# Design review: an antibody Fv against a CPXCG motif protein

The starting design is an antibody Fv that sits with loops from both chains against a CPXCG motif-containing cysteine-rich protein from Gammaproteobacteria. All structures and outcomes here are computed predictions, with no experiment behind them.

Target, possibly one domain of the protein: MDSQSESFDGYLKEKDIECPNCGEIISIIIDQTIKIQEYTEDCSVCCQAMIIRVNLDDEFNQLSISNETDPF

Starting design: VH: QVQLVQSGAEVKKPGASVKVSCKASGYIFTNYGIHWVRQAPGQRLEWMGWINPSSGNTRYSQKFQDRVTITRDTSTTTAYMELSSLRSEDTAVYYCALGRINSDILTLRIWGQGTMVTVSS VL: DIVMTQSPDSLAVSLGERATINCKSSQSVVLSPSGNNYLAWYQQKPGQPPNLLIYWASTRASGVPDRFSGSGSGTDFTLTISSLQAEDVAVYYCHQYLSYPRTFGGGTKVEIK

Predicted starting complex, target first:
């Protein structure tokens, strides 16, 4: 029996992160077919917006999570 | 070469306050939360709180919530922990710490050197 | 709060022998949906901050010797030092970092027998 889930869902990777707003550890889903992404997702615990930045070509900074892009 | 460098040891009387600084370098300060943890002599480590340096948002242990204030100054990349109404049982080493930069490690990997706070009459 | 209970409180082991330290959490430290165990092990020597040994219950941090291994899942965890060395004399703490407040075990002091 083949227990693999290598269908189209194999491009979606679960990633554990620390919410920048509340500090809770939560899982988000990243679409690995898109190398460079920036989008907003609500924290599943505190419901505040998180800004998700993905750069799969950046060996050093592939994922960055923040609560805003403007320092003030 | 991520570093957290803390302010020096303090001796305080009961009822006073102490403010410990934690200077961060070697990474983008606003990208990573900073935790504060203390350890009384011969005792287990005790988590006190966390700050998001970008927003200034904090989370405190319920045990300390009435007496602890964690702040930061983004222009100096420094976090602060202030504990008020000090008692003798607050005698401890106070640490700041964070997880590994640009990594899946979400537990505390990088620690400041610790700040001894002694509360005595 | 998730209470972390370590056993034993102290342990004396001959050089080159196996040391085994147990840790039990009062609640599961597994994050759904990833399935990861948010359990870490720290080593602490006198006058020093804690040093991370193991995270995710079984993943060795970089620079940590192969003789250190972690195992277990859910609520029951074990740190094993397969061949105790003199420099391994320290206090060892388990730590859950799933939920707030993040909590530590009471520690296990390891000594040379």
């Amino acid at each position: 029996m083949d227990s693999q889930s290598e269908s189209f869902d194999g491009y979606l990777k679960e990633k554990d992160i620390e919410c920048p707003n509340c500090g809770e550890i939560i899982s988000i889903i990243i679409d690995q077919t898109i190398k460079i992404q920036e989008y907003t997702e609500d924290c599943s615990v505190c419901c505040q917006a998180m800004i998700i930045r993905v750069n799969l070509d950046d060996e050093f900074n592939q994922l960055s999570i923040s609560n805003e892009t403007d320092p003030f | 070469q991520v570093q957290l460098v803390q302010s020096g040891a303090e001796v305080k009387k009961p009822g006073a306050s102490v403010k410990v600084s934690c200077k961060a370098s070697g990474y983008i300060f606003t990208n990573y939360g900073i935790h504060w943890v203390r350890q009384a002599p011969g005792q287990r480590l005790e988590w006190m709180g966390w700050i998001n340096p970008s927003s200034g948002n904090t989370r405190y242990s319920q045990k300390f919530q009435d007496r602890v204030t964690i702040t930061r100054d983004t222009s100096t990349t420094t976090a602060y922990m202030e504990l008020s109404s000090l008692r003798s049982e607050d005698t401890a080493v106070y640490y700041c710490a964070l997880g590994r930069i640009n990594s899946d490690i979400l537990t505390l990997r990088i620690w400041g050197q610790g700040t001894m706070v002694t509360v005595s009459s | 709060d998730i209470v972390m209970t370590q056993s034993p409180d102290s342990l004396a082991v001959s050089l080159g022998e196996r040391a085994t330290i147990n840790c039990k959490s009062s609640q599961s430290v597994v994050l759904s949906p990833s399935g990861n165990n948010y359990l870490a092990w720290y080593q602490q020597k006198p006058g020093q901050p804690p040093n991370l040994l193991i995270y995710w219950a079984s993943t060795r941090a970089s620079g940590v010797p192969d003789r250190f291994s972690g195992s277990g899942s859910g609520t029951d965890f074990t740190l094993t030092i397969s061949s105790l060395q003199a420099e391994d004399v320290a206090v060892y703490y388990c730590h859950q970092y799933l939920s707030y407040p993040r909590t530590f075990g009471g520690g296990t002091k390891v000594e040379i027998k």

Numbering is sequential along each chain rather than by an antibody scheme. H: and L: mark the binder's heavy and light chains; unprefixed residues are the target's.

The site is largely acidic. L:Ser34, L:Asn36 and L:Tyr38 hydrogen-bond to Asp16, while L:Arg102 forms a salt bridge with Glu18 and H:Arg59 with Glu24. H:Trp50 and L:Tyr100 rest against the turn around Gly23. In CDR-H3, H:Asp104 pairs with Lys15, and H:Leu106 lies across Asp16, Ile17 and Ile25.

## Mutant 1

The H:G33P/H:N102G/L:Y38N/L:Y97Q change is predicted to hurt binding, so the starting design remains the current lead. Beforehand, L:Tyr38 bonds to Asp16 and covers Ile25, H:Asn102 leans on Phe60, and the other two positions only graze the target. The mutant cannot be placed reliably. Shortening two contacting side chains may be the cost, but no mutation is isolated.

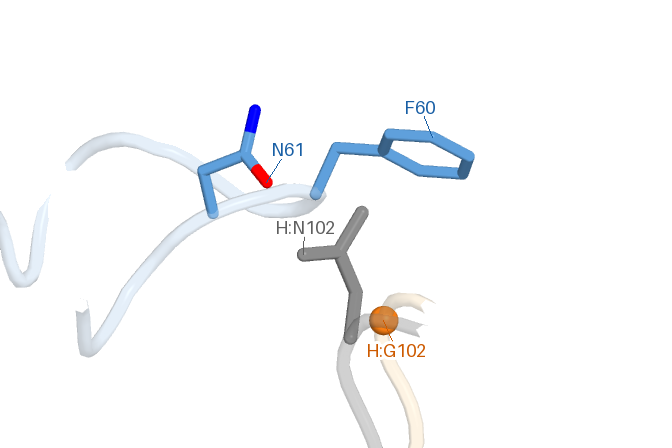
H:N102G laid onto the earlier pose near Phe60 and Asn61, with the old side chain gray, the new one orange and target residues blue. Only one of the repeated predictions is pictured each time, with dashes for its possible hydrogen bonds; the text goes by what most predictions agree on, which may be fewer bonds.

## Mutant 2

The modelled interface for L:Y100R is likely worse than that of the current lead, which stands. This CDR-L3 tyrosine bonds to the Gly23 backbone and lies against Gly23 and Glu24. Arginine yields no dependable pose, suggesting that a complementary charge cannot replace the fit of the ring and its hydroxyl.

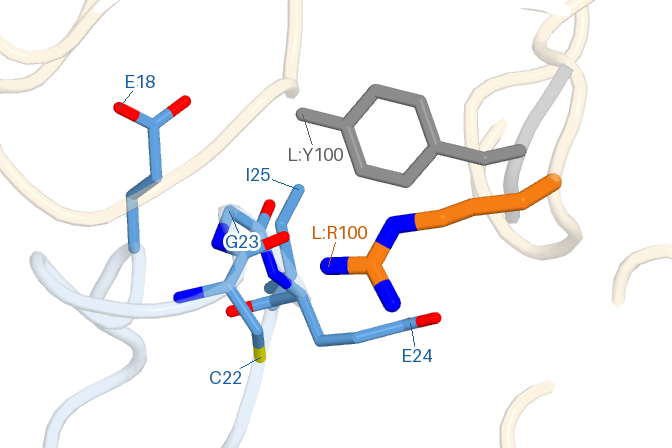
L:Y100R laid onto the earlier pose beside Glu18, Gly23 and Glu24.

## Mutant 3

For binding to the target, H:G33F is predicted to be highly beneficial, and it becomes the current lead. Glycine at this CDR-H1 position hardly reaches Glu18, whereas phenylalanine covers Glu18, Pro20 and Gly23. The ring probably fills empty space against the turn, where proline and glycine offer good surfaces for an aromatic face. The pose shifts, and H:Trp50 gives up its contact with Asn21.

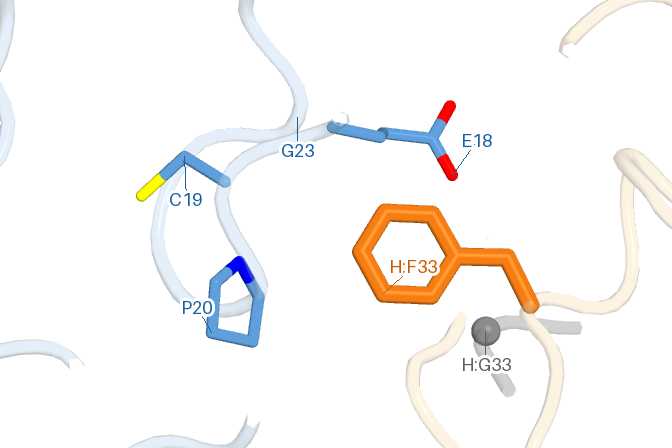
H:G33F with Glu18, Cys19, Pro20 and Gly23.

## Mutant 4

The H:S103K/H:L106K/L:P33I change is expected to hurt binding badly and is dropped. In the current lead, H:Ser103 brushes Asp16, H:Leu106 contacts Asp16 and Ile25, and L:Pro33 meets Ser27. No trustworthy pose emerges. Lysine may be costly beside nonpolar Ile25 despite the nearby acids, and losing proline may loosen CDR-L1.

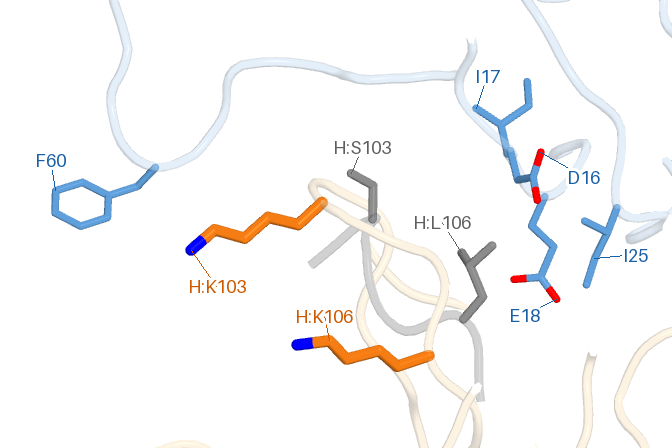
H:L106K and H:S103K with Asp16, Glu18 and Ile25.

## Mutant 5

The computed interface for H:F33Y/H:R100D/H:L106P/L:L31Y is likely far worse than that of the current lead, which is kept. The mutations alter the ring over Pro20, an arginine skimming Glu18, and two leucines against Asp16 and Ile25. The new contacts are unresolved. Aspartate near Glu18 could be repulsive, although the result cannot be pinned on any one mutation.

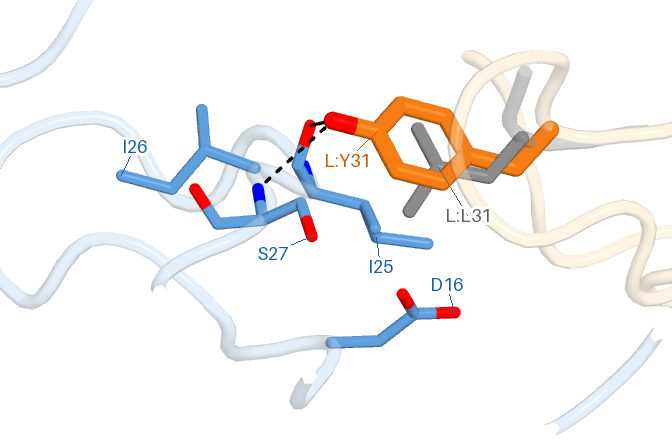
L:L31Y with Asp16, Ile25, Ile26 and Ser27.

## Mutant 6

For binding, H:F33V/H:L106N/L:L31H is predicted to be very harmful and is set aside. Valine lacks the reach of the ring spanning Glu18, Pro20 and Gly23, and both leucines beside Ile25 become polar. Lost nonpolar packing is a plausible cause, but there is no reliable pose to check it against.

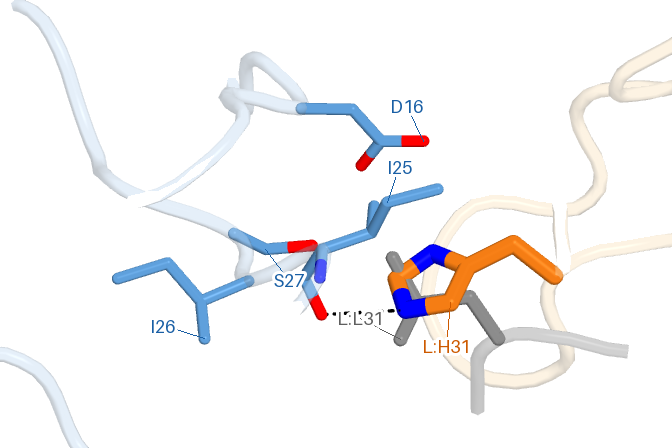
L:L31H with Asp16, Ile25, Ile26 and Ser27.

## Mutant 7

The H:N52S/H:R100L/H:D104Y change hurts predicted binding and is not retained. H:Asn52 in CDR-H2 bonds to the Pro20 backbone, which the shorter serine fails to do. H:Leu100 loses the arginine's faint contact with Glu18, and H:Tyr104 trades glancing contacts with Met1 and Lys15 for one with Gln62. The missing hydrogen bond is the clearest suspect.

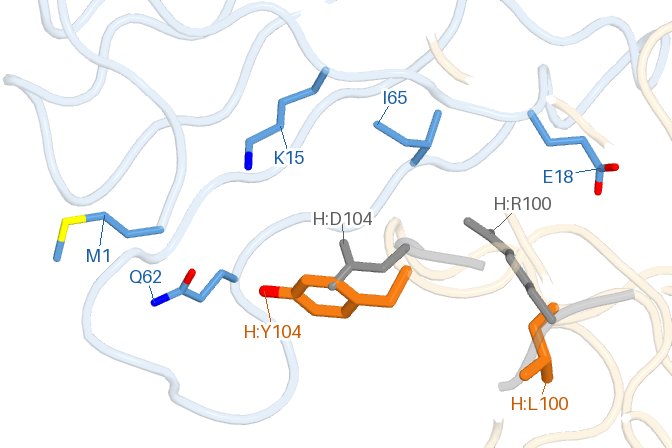
H:D104Y and H:R100L with Lys15, Glu18 and Gln62.

## Mutant 8

The predicted interface for H:F33E/H:N52T/H:R59P/L:L31P is likely much poorer than that of the current lead, which stays. The model finds no convincing placement. Glutamate puts negative charge where the ring meets Glu18, and threonine may miss the bond to Pro20. Proline cannot reproduce the H:Arg59 links to Glu24 and the Cys22 backbone, and may disturb the packing that L:Leu31 provides against Ile25 and Ile26.

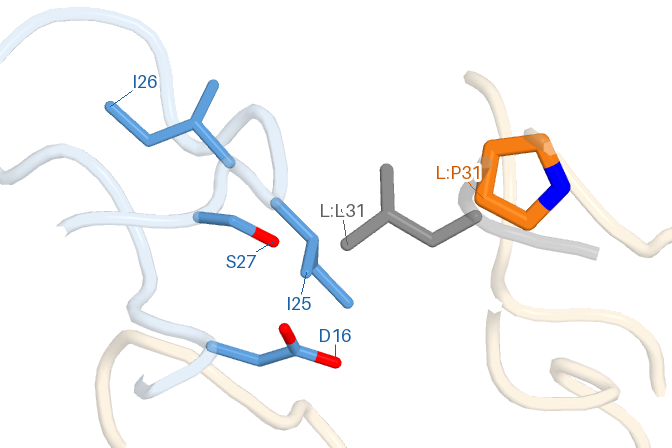
L:L31P laid onto the earlier pose near Asp16, Ile25 and Ile26.

## Mutant 9

For binding to the target, H:F33L/H:S54N/L:Y38F/L:L98S is computed to be strongly harmful and is discarded. It removes the ring over Pro20, the serine bonded to Asp70, the tyrosine hydroxyl at Asp16, and a leucine marginally touching Glu24. With the mutant's pose uncertain, weaker packing and lost hydrogen bonds are both possible explanations.

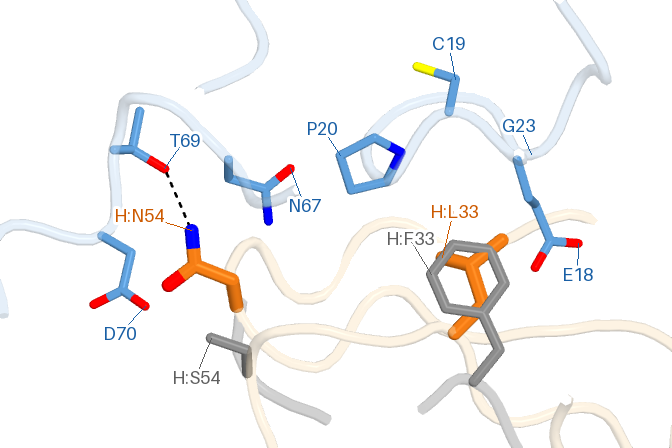
H:F33L and H:S54N with Glu18, Pro20, Asn67 and Asp70.

## Mutant 10

The H:F29S/H:S103L/L:L31Y change is predicted to help binding, and all three mutations enter the current lead. L:Tyr31 keeps the leucine's contacts with Asp16, Ile25 and Ile26 and adds a hydrogen bond to the Ser27 backbone. That may explain the gain, since neither H:Ser29 nor H:Leu103 steadily touches the target, but those two could act indirectly.

Elsewhere, H:Asn31 gains a bond to the Ile65 backbone and contact with Ser66, and H:Ile101 settles against Glu18. H:Leu106 lets go of Ile25, and L:Pro33 of Ser27.

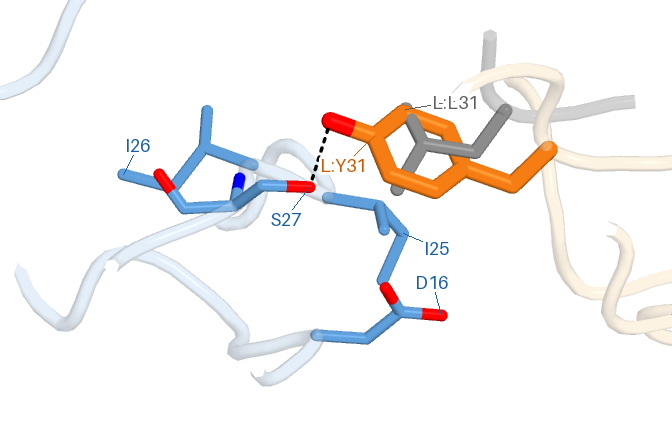
L:L31Y with Asp16, Ile25, Ile26 and Ser27.

## Mutant 11

The modelled interface for L:Y100L is likely far worse than that of the current lead, so the tyrosine stays. Leucine loses the Gly23 backbone bond and the packing against Gly23 and Glu24, and merely grazes Cys22. Together with L:Y100R, this suggests that neither charge nor hydrophobicity alone can substitute for a ring bearing a hydroxyl.

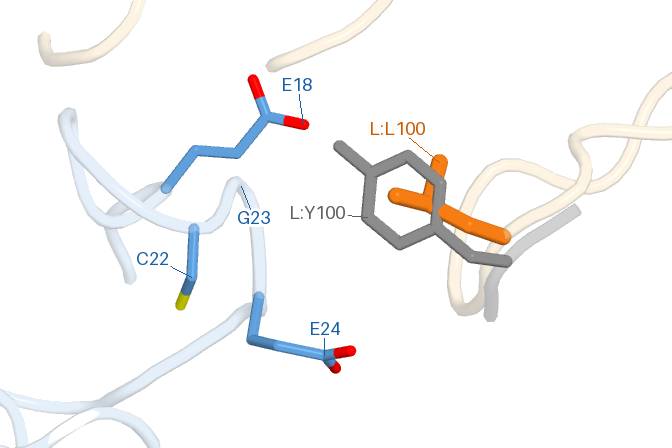
L:Y100L with Cys22, Gly23 and Glu24.

## Mutant 12

For binding, H:F33L/H:L106S/L:Y38R/L:Y97P is expected to be severely harmful and is not carried forward. H:Phe33 covers the Pro20 turn and L:Tyr38 holds Asp16 and Ile25, while H:Leu106 and L:Tyr97 make only faint contact. No pose is secure. Losing the two well-packed rings seems the likeliest cause, though proline could also distort CDR-L3.

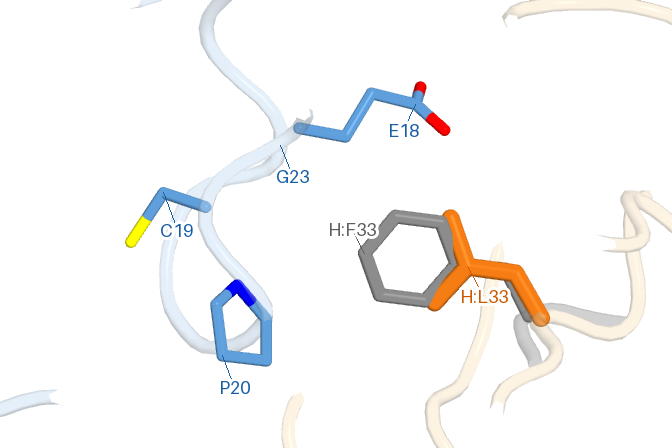
H:F33L laid onto the earlier pose near Glu18, Pro20 and Gly23.

## Mutant 13

The H:F33Y/H:I101L/H:L106P/L:Y31L change is predicted to hurt binding, leaving the current lead in place. H:Tyr33 keeps the ring's contacts and bonds to the Cys19 backbone. H:Leu101 retains Glu18 and Pro20, adding Ile65 and a backbone-to-backbone bond with Glu18. H:Pro106 loses the leucine's faint contacts, while H:Leu103 reaches Glu18 and Ile25, and H:Asn52 bonds to Asn67.

Against these gains, L:Leu31 keeps only Asp16, losing Ile25, Ile26 and the Ser27 bond. That loss may dominate, or the H:Tyr33 hydroxyl may be costly to bury; the contacts do not settle it.

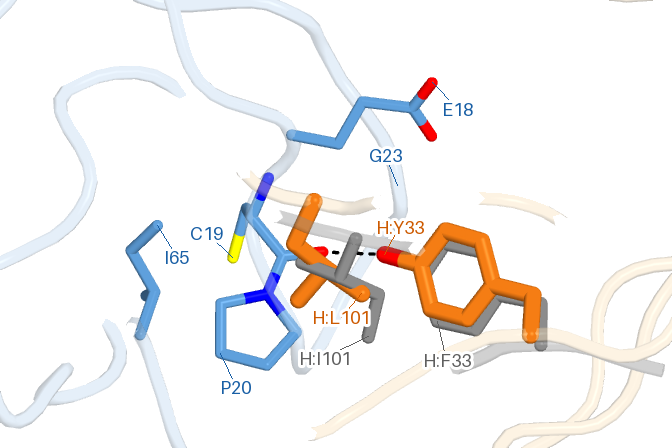
H:F33Y and H:I101L with Glu18, Cys19, Pro20 and Ile65.

## Mutant 14

The computed interface for H:L106Q is likely about equal to that of the current lead, which is retained. By now the leucine only skims Asp16 and Glu18, and glutamine makes no lasting contact. This side chain appears to contribute little directly in the present pose.

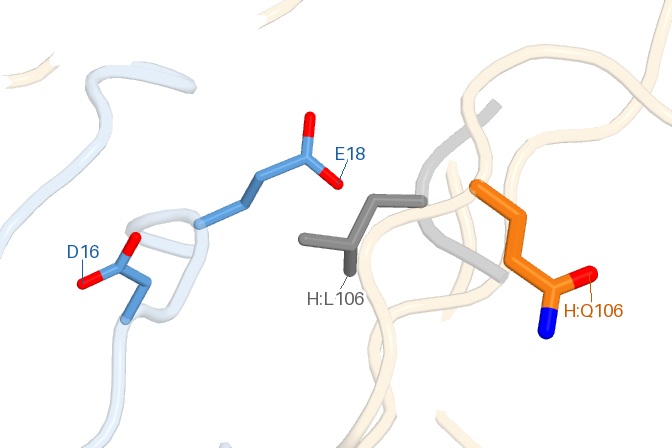
H:L106Q with Asp16 and Glu18.

## Mutant 15

For binding to the target, H:I101L is predicted to be inconsequential and is not adopted. Leucine keeps Glu18 but loses Pro20, while H:Asn31 gains packing against Ile65. The backbone bond seen in mutant 13 is absent, so leucine alone seems insufficient to produce it.

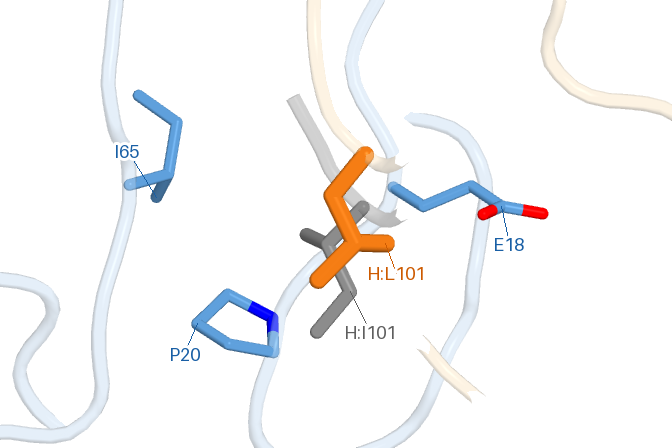
H:I101L with Glu18, Pro20 and Ile65.

## Mutant 16

The H:I101L/H:D104E/H:L106P/H:R109N change is predicted to help binding, and this mutant becomes the current lead. H:Leu101 keeps Glu18 and Pro20, reaches Ile65, and pairs its backbone with that of Glu18. H:Glu104 forms a salt bridge with Lys15, where the shorter aspartate has no stable contact. H:Leu103 gains a backbone-to-backbone bond with Asp16 and packing against Glu18 and Ile25.

Neither H:Pro106 nor H:Asn109 steadily touches the target. However, mutant 13 shares both H:I101L/H:L106P and the Glu18 backbone bond, so proline may help shape CDR-H3 to lie along the target strand. No single mutation can take the credit.

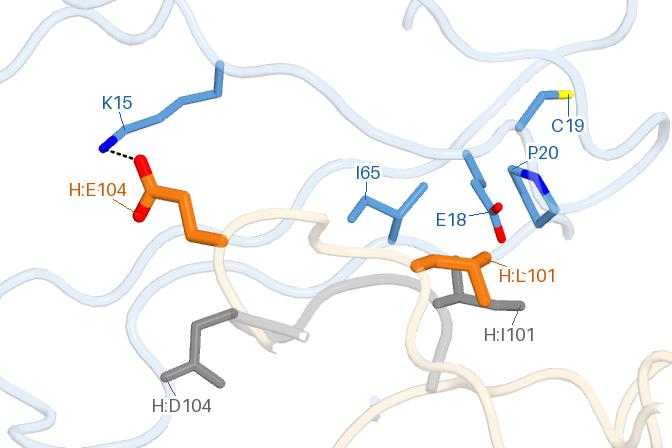
H:I101L and H:D104E with Lys15, Glu18, Pro20 and Ile65.

## The resulting design

Mutant 16 is the best design overall, with a confidently modelled interface and far better predicted binding than the start. It carries H:F29S/H:G33F/H:I101L/H:S103L/H:D104E/H:L106P/H:R109N/L:L31Y.

Final sequence: VH: QVQLVQSGAEVKKPGASVKVSCKASGYISTNYFIHWVRQAPGQRLEWMGWINPSSGNTRYSQKFQDRVTITRDTSTTTAYMELSSLRSEDTAVYYCALGRLNLEIPTLNIWGQGTMVTVSS VL: DIVMTQSPDSLAVSLGERATINCKSSQSVVYSPSGNNYLAWYQQKPGQPPNLLIYWASTRASGVPDRFSGSGSGTDFTLTISSLQAEDVAVYYCHQYLSYPRTFGGGTKVEIK

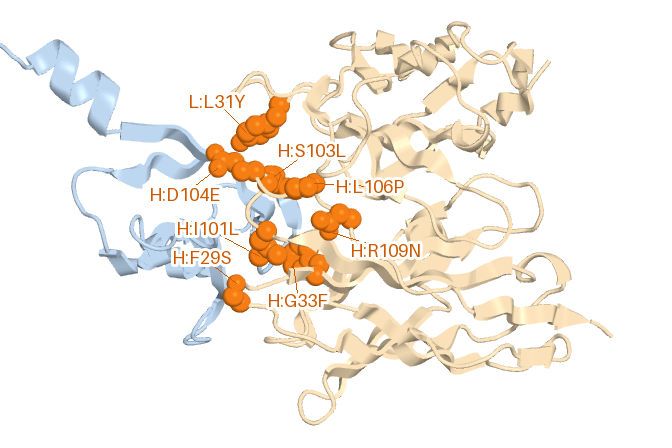
The whole final complex, with the target pale blue, the binder pale orange and side chains that differ from the start as orange spheres.

## What this target wants

The predictions favor aromatic rings around the turn from Pro20 to Gly23. Phenylalanine at H:33 and tyrosine at L:100 have the firmest support, each from single mutations. Tyrosines at L:31 and L:38 also appear to suit the Asp16 and Ile25 surface by combining packing with hydrogen bonds, though that evidence comes from combined mutations.

Along the strand from Lys15 to Glu18, the favored CDR-H3 offers backbone pairing, leucines at H:101 and H:103, and glutamate at H:104, perhaps positioned by H:Pro106. The target's acids keep specific partners: L:Ser34, L:Asn36 and L:Tyr38 for Asp16, L:Arg102 for Glu18, and H:Arg59 for Glu24. Small polar side chains in CDR-H2 supply hydrogen bonds, including that of H:Asn52 to the Pro20 backbone.

The predictions argue against replacing the contacting rings with aliphatic or charged side chains, removing established hydrogen-bond partners, or adding positive charge simply because the target is acidic.